User: The target is an IPExxxVDY family protein from Cytophagales: MQQGKIRVAATIDNDGDCRLFLKVSKLDVKAECAFWGHPDQFKDYADALKSFPRSLSDCVVTELGEEQRGSCQPYLLLKASCYDDMGHTVLQVITNNNLPLPYAQRLEFCIEAEAASLNQLGVLLAHWDIEQTPEVVWEARIS

The starting design is a 94-residue minibinder: SEEEKEREEVAKNIAEAIKKAREKGYDFLIIPFVLNGKRYLSVINFDENGNPIPPTPVKDPEKLKRKIENVKKEAEKEGIKYIVIPLPGFKGLN

Structure prediction before any mutation:
């Protein structure tokens, strides 16, 4: 049994700017990112996850930022896909802090999760009302 | 190109600021800077994974001050030692 977890938190400051905090983990591997965003940042990703996978080749991706060392702007990729011919599913995580050497850090890892668990992630993010619920927590289930 | 050279110089200055902050034992670094004529704010937390907050373009100096104060309050709430290091060429902090 692998333990995977996503925690997303958001705050809206006095200027109306939405700041997003993401923590993603699998066992001892932990990634943290912070982004400026919008209250509906994950809406399209969430809607696609609710029906994932539609086929063995289905792929649901959200990306924030770009990979560019020295930009100091973080990069995040969350990608759901099938990893074998049996239709077993996985969530791929990539983070990059885009800091210059020697402070650069790039992480890539996978969270195994059954399709129904990824569908639930979609439901949680789609129904997330940042002003009423400042944090969403999802834990991966394999079966 | 001149933009690529400016980005490289900013990256070098950020690396130096990080080095200075870590040598002095700060866990949280707040970096206002200028790139391509625009003001930005970068925030780096050293305690866990050195995760930057994306640089924010800021036209209004008062909005920049408020954003810096908000980040300071977050660090103070968590008991985190922080330092503000404006990069060379940045003006408007007092």
């Amino acid at each position: 049994m692998q333990q995977g977890k996503i925690r997303v938190a958001a705050t809206i400051d006095n200027d109306g700017d939405c700041r997003l905090f993401l923590k993603v983990s699998k066992l001892d591997v932990k990634a943290e990112c912070a982004f400026w965003g919008h209250p509906d940042q994950f809406k399209d990703y969430a809607d696609a996850l609710k029906s994932f996978p539609r086929s063995l080749s289905d792929c649901v991706v959200t990306e924030l930022g770009e990979e560019q060392r020295g930009s100091c702007q973080p990069y995040l990729l969350l990608k759901a896909s099938c990893y074998d011919d049996m239709g077993h599913t996985v969530l791929q995580v990539i983070t990059n802090n885009n800091l210059p050497l020697p402070y650069a850090q790039r992480l890539e890892f996978c969270i195994e999760a059954e399709a129904a668990s990824l569908n639930q992630l979609g439901v949680l993010l789609a129904h997330w009302d940042i002003e009423q619920t400042p944090e969403v927590v999802w834990e991966a289930r394999i079966s | 190109s001149e933009e690529e050279k400016e980005r490289e110089e900013v990256a070098k200055n950020i690396a130096e600021a990080i080095k200075k902050a870590r040598e002095k034992g700060y866990d949280f670094l707040i970096i206002p800077f200028v790139l391509n004529g625009k003001r930005y704010l970068s925030v780096i937390n050293f305690d866990e994974n050195g995760n930057p907050i994306p640089p924010t373009p800021v036209k209004d100096p008062e909005k920049l001050k408020r954003k810096i104060e908000n980040v300071k309050k977050e660090a103070e709430k968590e008991g985190i030692k922080y330092i503000v290091i404006p990069l060379p060429g940045f003006k408007g902090l007092n």

Where does it sit?

Model: It covers target strands carrying charged D13, D17, R19 and E32 and aromatic F35 and W36, plus loops bearing D15, C72, Q73, L99 and Y103. The binder contributes mainly helices 1 and 2, strand 3 and the following loop. All structures and binding effects here come from computation, not experiment.

User: What does P54M do in the binder's strand 3?

Model: It is predicted to be harmless but no improvement, so the parent sequence stays. Proline packs against target F35, Q73 and P74, with a backbone hydrogen bond to W36, while methionine only grazes target A34. The contacts don't explain why that loss is tolerated.

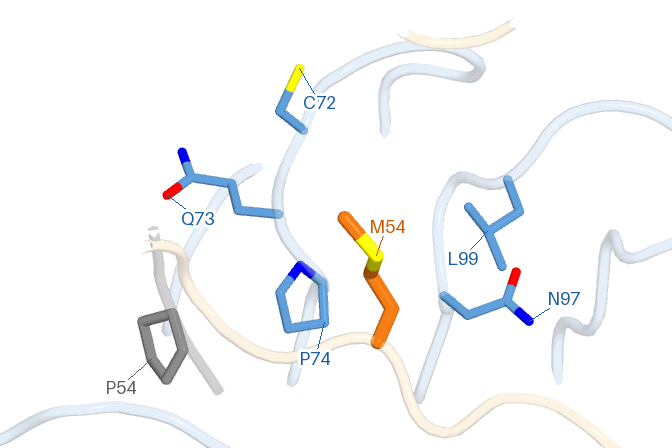
P54M near target C72, Q73 and P74, with the old binder overlaid on the new pose (old side chain gray, new orange, target residues blue). Each close-up shows one of several predicted models, with close polar atoms joined by dashes; some don't hold up in repeat predictions, and the text doesn't count them.

User: What about A15I, P52Y and P54Y together?

Model: Predicted affinity decreases. In the parent sequence, A15 in helix 1 touches target P100, and P52 in strand 3 rests against target C72, N97 and L99. The larger replacements may not fit, but the mutant cannot be placed reliably.

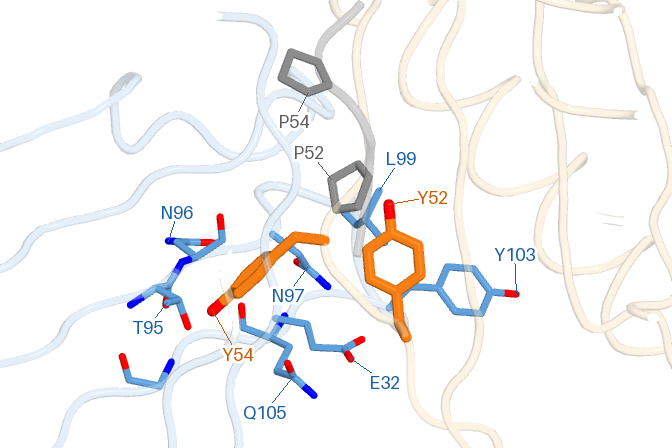
P52Y and P54Y overlaid on the earlier pose, near target N97, L99 and Y103.

User: And A11S, A15S and N49D?

Model: This mutant is predicted to bind worse. Binder A11 and loop residue N49 originally just brush the target, and the new pose is uncertain. Serines may suit target P100 poorly, or aspartate may repel target E32.

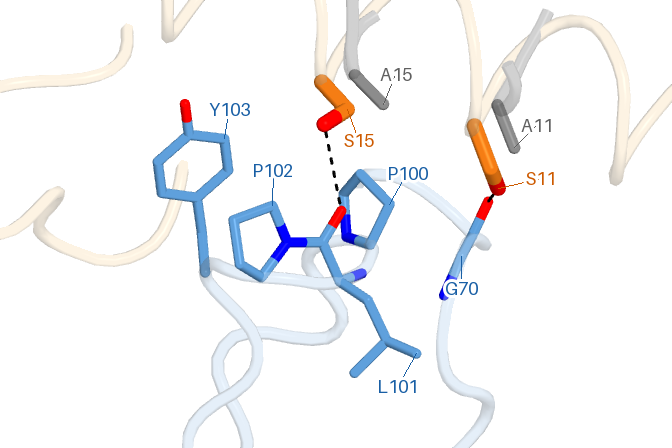
A11S and A15S near target G70, P100 and Y103.

User: How does I14Y fare in helix 1?

Model: It scores below the parent sequence. Isoleucine makes a nonpolar contact with target C72. A tyrosine ring may be too bulky there, though no dependable pose confirms it.

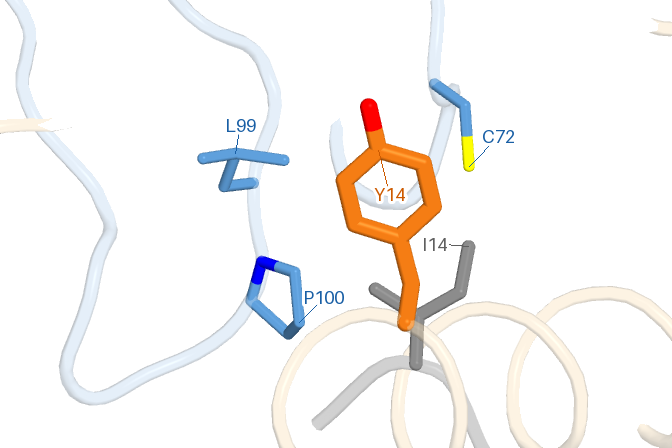
I14Y beside target C72, L99 and P100.

User: And I14D?

Model: Predicted affinity decreases sharply. The pose is again unresolved, but burying a charge against target C72 would plausibly cost more than adding bulk.

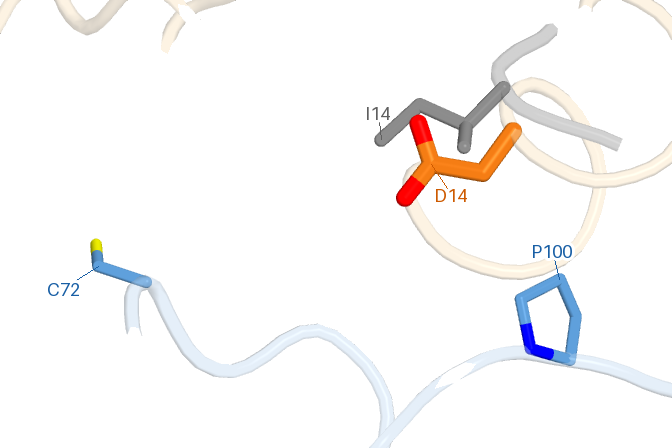
I14D beside target C72 and P100.

User: What happens with P55T, K63R and R66Y?

Model: Predicted affinity increases greatly, and this becomes the parent sequence. In the binder's loop, P55 touches target Q73, whereas T55 hydrogen-bonds to target R19 and packs against it, A34, F35 and W36. Threonine suits such a mixed surface, offering both a hydroxyl and a methyl group.

In helix 2, R63 forms salt bridges with target D15 and D17, where lysine bridges only D17, and Y66 trades a bridge to D15 for packing. The pose also shifts: binder N45 gains a hydrogen bond to target R19, while binder E74 loses its bridge there. No single mutation can take the credit.

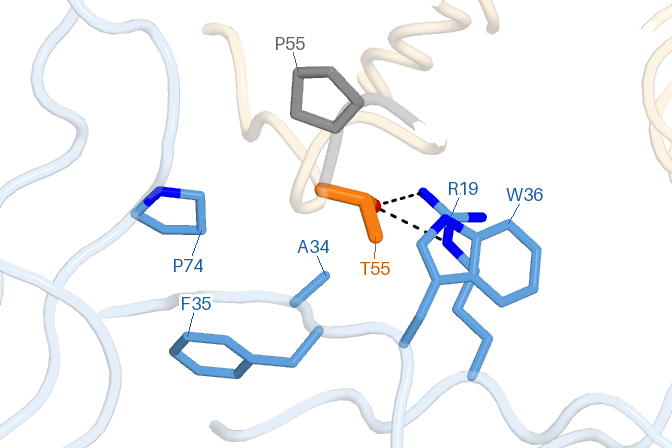
P55T among target R19, A34, F35 and W36, with the old binder overlaid on the new pose.

User: What about F46L with R63K?

Model: The mutant is expected to be a much weaker binder, and its placement is unclear. Lysine may hold target D15 and D17 less well than arginine. Binder F46, in strand 2, has no stable target contact but could support the fold, so either mutation might be responsible.

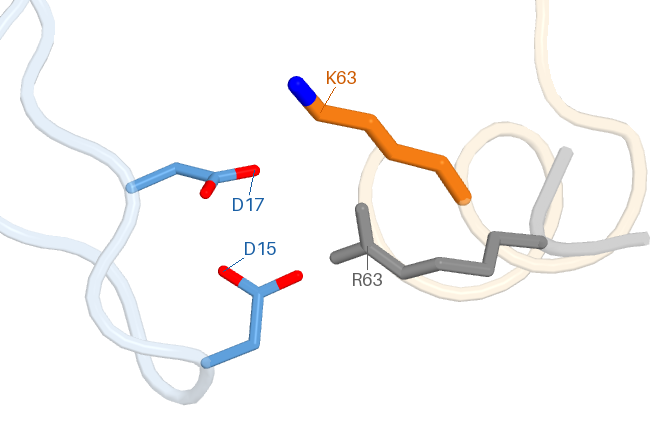
R63K overlaid on the earlier pose, near target D15 and D17.

User: What does N45M do in strand 2?

Model: It is predicted to be very harmful. Methionine packs against target F21 but gives up asparagine's hydrogen bond to target R19, and binder T55 loses its hold on R19 too. This suggests the arginine needs polar partners.

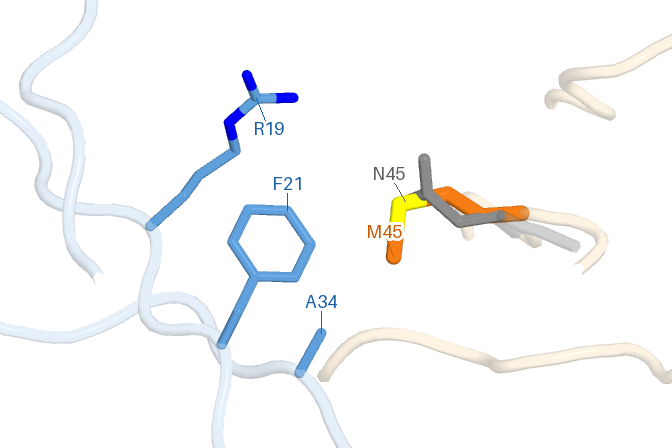
N45M near target R19, F21 and A34.

User: And P57I in the loop?

Model: This mutant is predicted to bind better and is carried forward. Isoleucine keeps proline's packing against target Q73, reaches C72 and adds a backbone hydrogen bond to Q73, plausibly using the amide hydrogen that proline lacks. Binder F28 and E74 also engage target R19, although binder K19 loses its bond to target Y103.

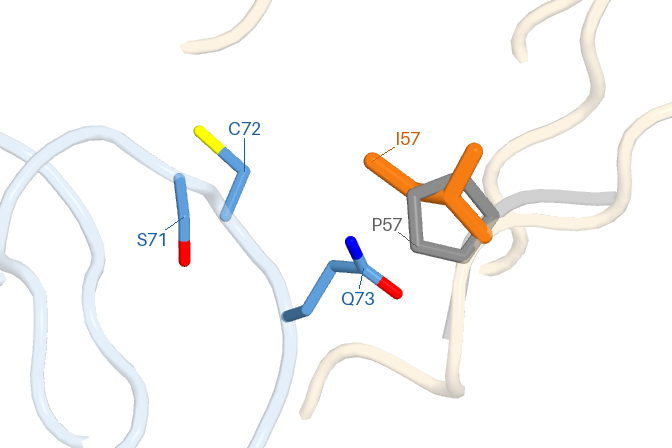
P57I beside target S71, C72 and Q73.

User: How about A15L with T56F?

Model: The pair scores far below the parent sequence. Binder position 15 touches target Y103 either way. In the loop, F56 still packs against target F35 and P74, but a backbone bond to target A34 replaces threonine's hydrogen bonds with W36. Binder T55 also loses its bond to target R19, suggesting the ring displaces the loop.

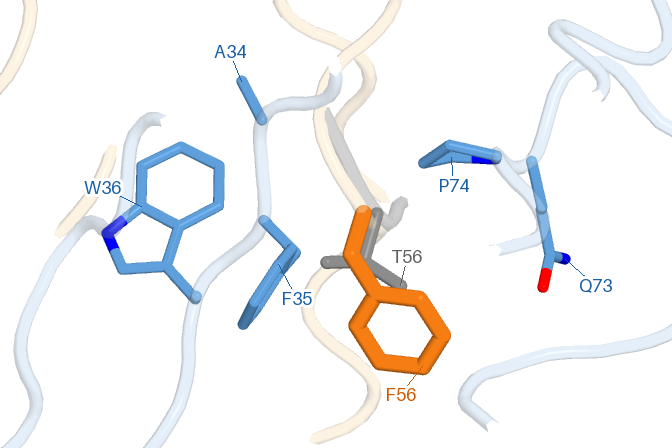
T56F near target A34, F35, W36 and P74.

User: What does D47Q do in strand 2?

Model: Predicted affinity decreases. Aspartate sits near the like charge of target E32, and glutamine hydrogen-bonds to it instead, so the local contacts don't explain the result. The cost may lie elsewhere: binder F28 leaves target R19, and binder T56 loses a backbone bond to target W36.

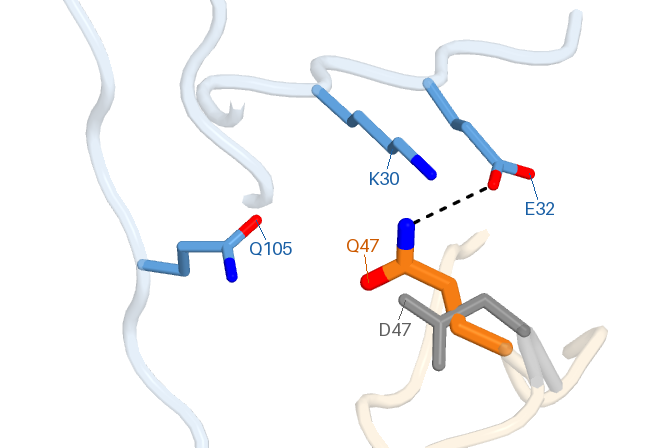
D47Q near target K30, E32 and Q105.

User: And Y66R with E74A, both in helix 2?

Model: Together they are predicted to be helpful, and both enter the parent sequence. Y66 has no steady contact by this stage, while arginine packs against target D15 and restores that salt bridge. Alanine gives up glutamate's contacts with target T11 and R19. The restored charge pair may drive the gain, but it isn't tested alone.

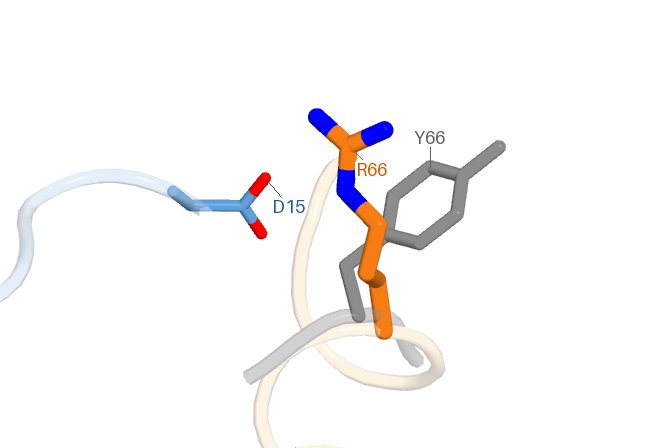
Y66R beside target D15.

User: What about F28V with P54Y?

Model: This mutant is predicted to bind much worse. In strand 1, valine loses phenylalanine's packing against target R19. Binder P54 now lies against target N97 and L99, and tyrosine extends to C72, Q73 and P74. However, binder I14 leaves target C72 and binder T56 loses its bonds with target W36, so the ring may disrupt more useful contacts than it adds.

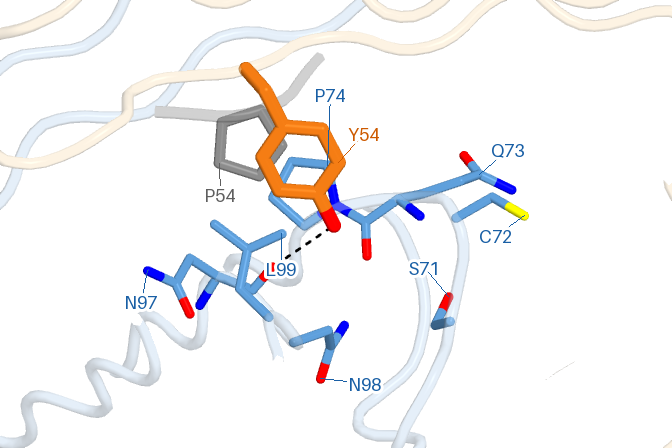
P54Y among target C72, Q73, P74, N97 and L99.

User: And R22Y in helix 1?

Model: Predicted affinity is about unchanged, and R22 stays. Arginine rests against target Y103 while tyrosine finds no lasting partner, so that contact seems dispensable.

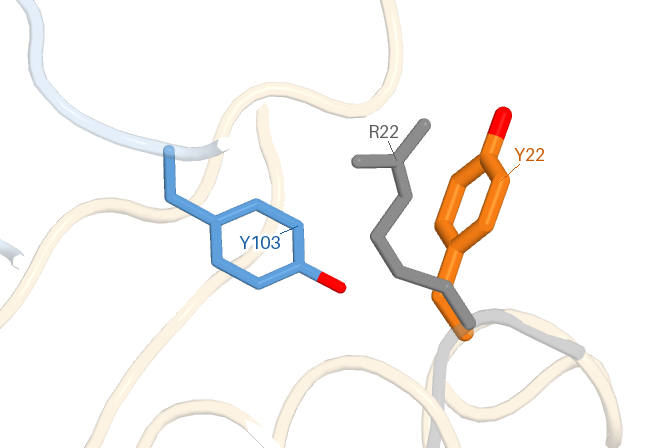
R22Y near target Y103.

User: How do A11Y, E48Y and T55L fare?

Model: They are predicted to be very harmful together. Binder Y11 adds target R69 to alanine's contact with G70, but Y48 loses the loop's salt bridge to target K30. Leucine keeps threonine's packing against target A34, F35 and W36 but cannot hydrogen-bond to R19, which also loses binder F28 and N45. Those lost polar contacts are a plausible cause.

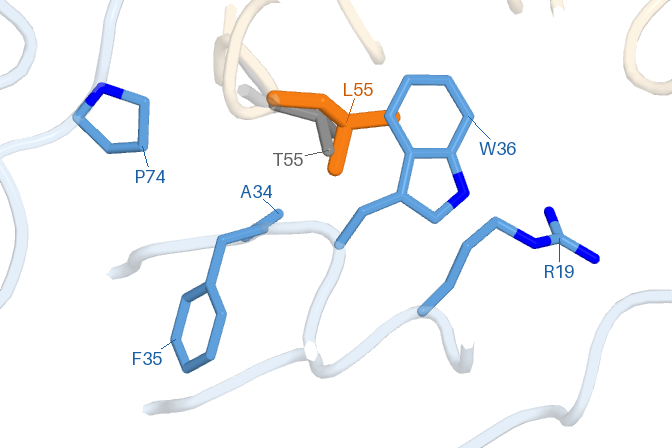
T55L near target R19, A34, F35 and W36.

User: What about R22L, I53A and I57K?

Model: Predicted affinity decreases steeply, and no trustworthy pose emerges. In the parent sequence, R22 touches target Y103, I53 in strand 3 covers target E32 and C33, and I57 meets target Q73. Shrinking one isoleucine and charging the other may undermine that packing.

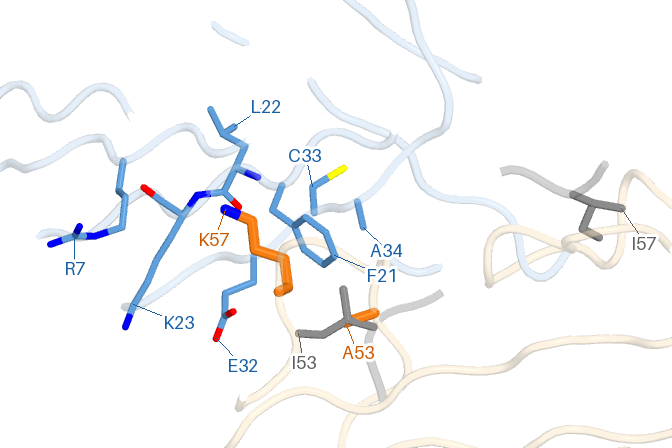
I53A and I57K overlaid on the earlier pose, with target F21, E32, C33 and A34.

User: And D47Y, T55V and V58Y?

Model: This is expected to be a far weaker binder. Neither tyrosine holds a target contact, so V58's packing against target W36 is lost. Valine resembles threonine in shape and still touches target A34, F35 and W36, but lacks the hydroxyl for R19. Binder F28 and N45 again leave that arginine, which implicates the hydroxyl without isolating it.

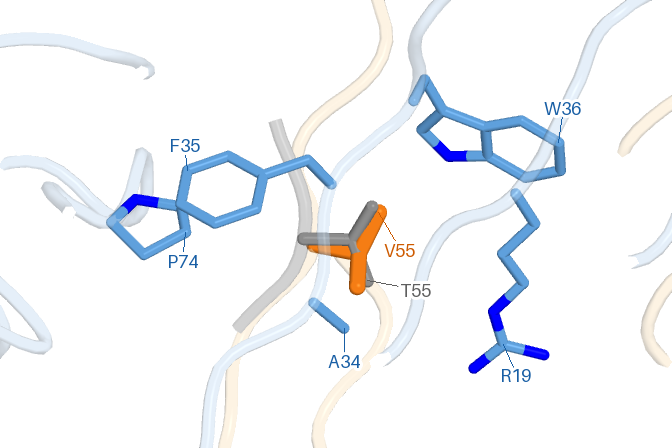
T55V near target R19, A34, F35 and W36.

User: What do I18M, K19F and P54F do?

Model: The mutant scores far below the parent sequence. In helix 1, M18 keeps target L99 but loses Y103, and F19 packs against Y103 in place of a backbone hydrogen bond. Binder F54 spreads onto target C72, Q73 and P74, and, as with tyrosine, binder I14 loses C72, perhaps through crowding.

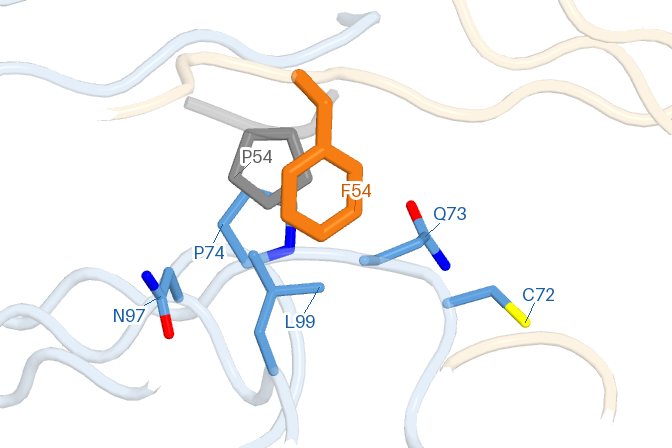
P54F among target C72, Q73, P74, N97 and L99.

User: And N45M, I57Q and R66K?

Model: This combination is predicted to bind worse. Binder Q57 keeps the backbone bond to target Q73 and adds hydrogen bonds to Q73 and S71. Binder K66 retains the bridge to target D15 without arginine's packing. M45 again trades target R19 for F21 and is the likeliest cause, given its effect alone.

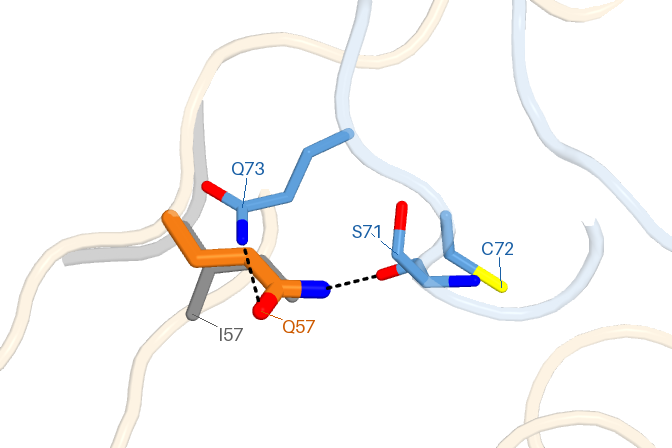
I57Q beside target S71, C72 and Q73.

User: Which design comes out best?

Model: The one carrying P55T, P57I, K63R and E74A, with position 66 back to arginine. It is predicted to bind far better than the start, with a confidently modelled interface: SEEEKEREEVAKNIAEAIKKAREKGYDFLIIPFVLNGKRYLSVINFDENGNPIPTTIVKDPERLKRKIENVKKAAEKEGIKYIVIPLPGFKGLN

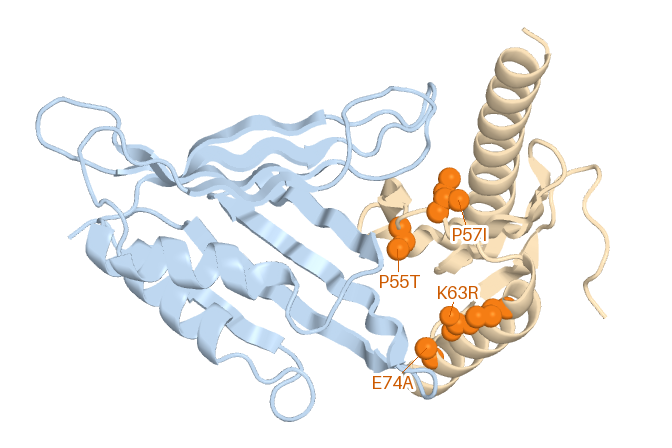
The final complex, with the target pale blue, the binder pale orange and the side chains that differ from the start as orange spheres.

User: What does this target want from a binder?

Model: The predictions favor a binder loop lying closely along target A34 to W36. That means threonine at 55 to bond with target R19, T56 to hydrogen-bond with target W36, and isoleucine rather than proline at 57 to meet target Q73. Binder N45 gives R19 another polar partner, and binder F28 packs against it.

Around that center, they favor positive binder residues R63, R66 and K67 facing target D15 and D17. Nonpolar side chains fit at binder I14, against target C72, and at binder I18 and P52, against target L99 and Y103.

They disfavor a charge or ring like those tried at binder position 14, methionine at 45 and glutamine at 47. On the less direct evidence of combined mutations, they also disfavor aromatics at 54 or 56 and losing the hydroxyl at 55. New contacts are not predicted to pay when they cost the hydrogen bonds to target R19 or W36.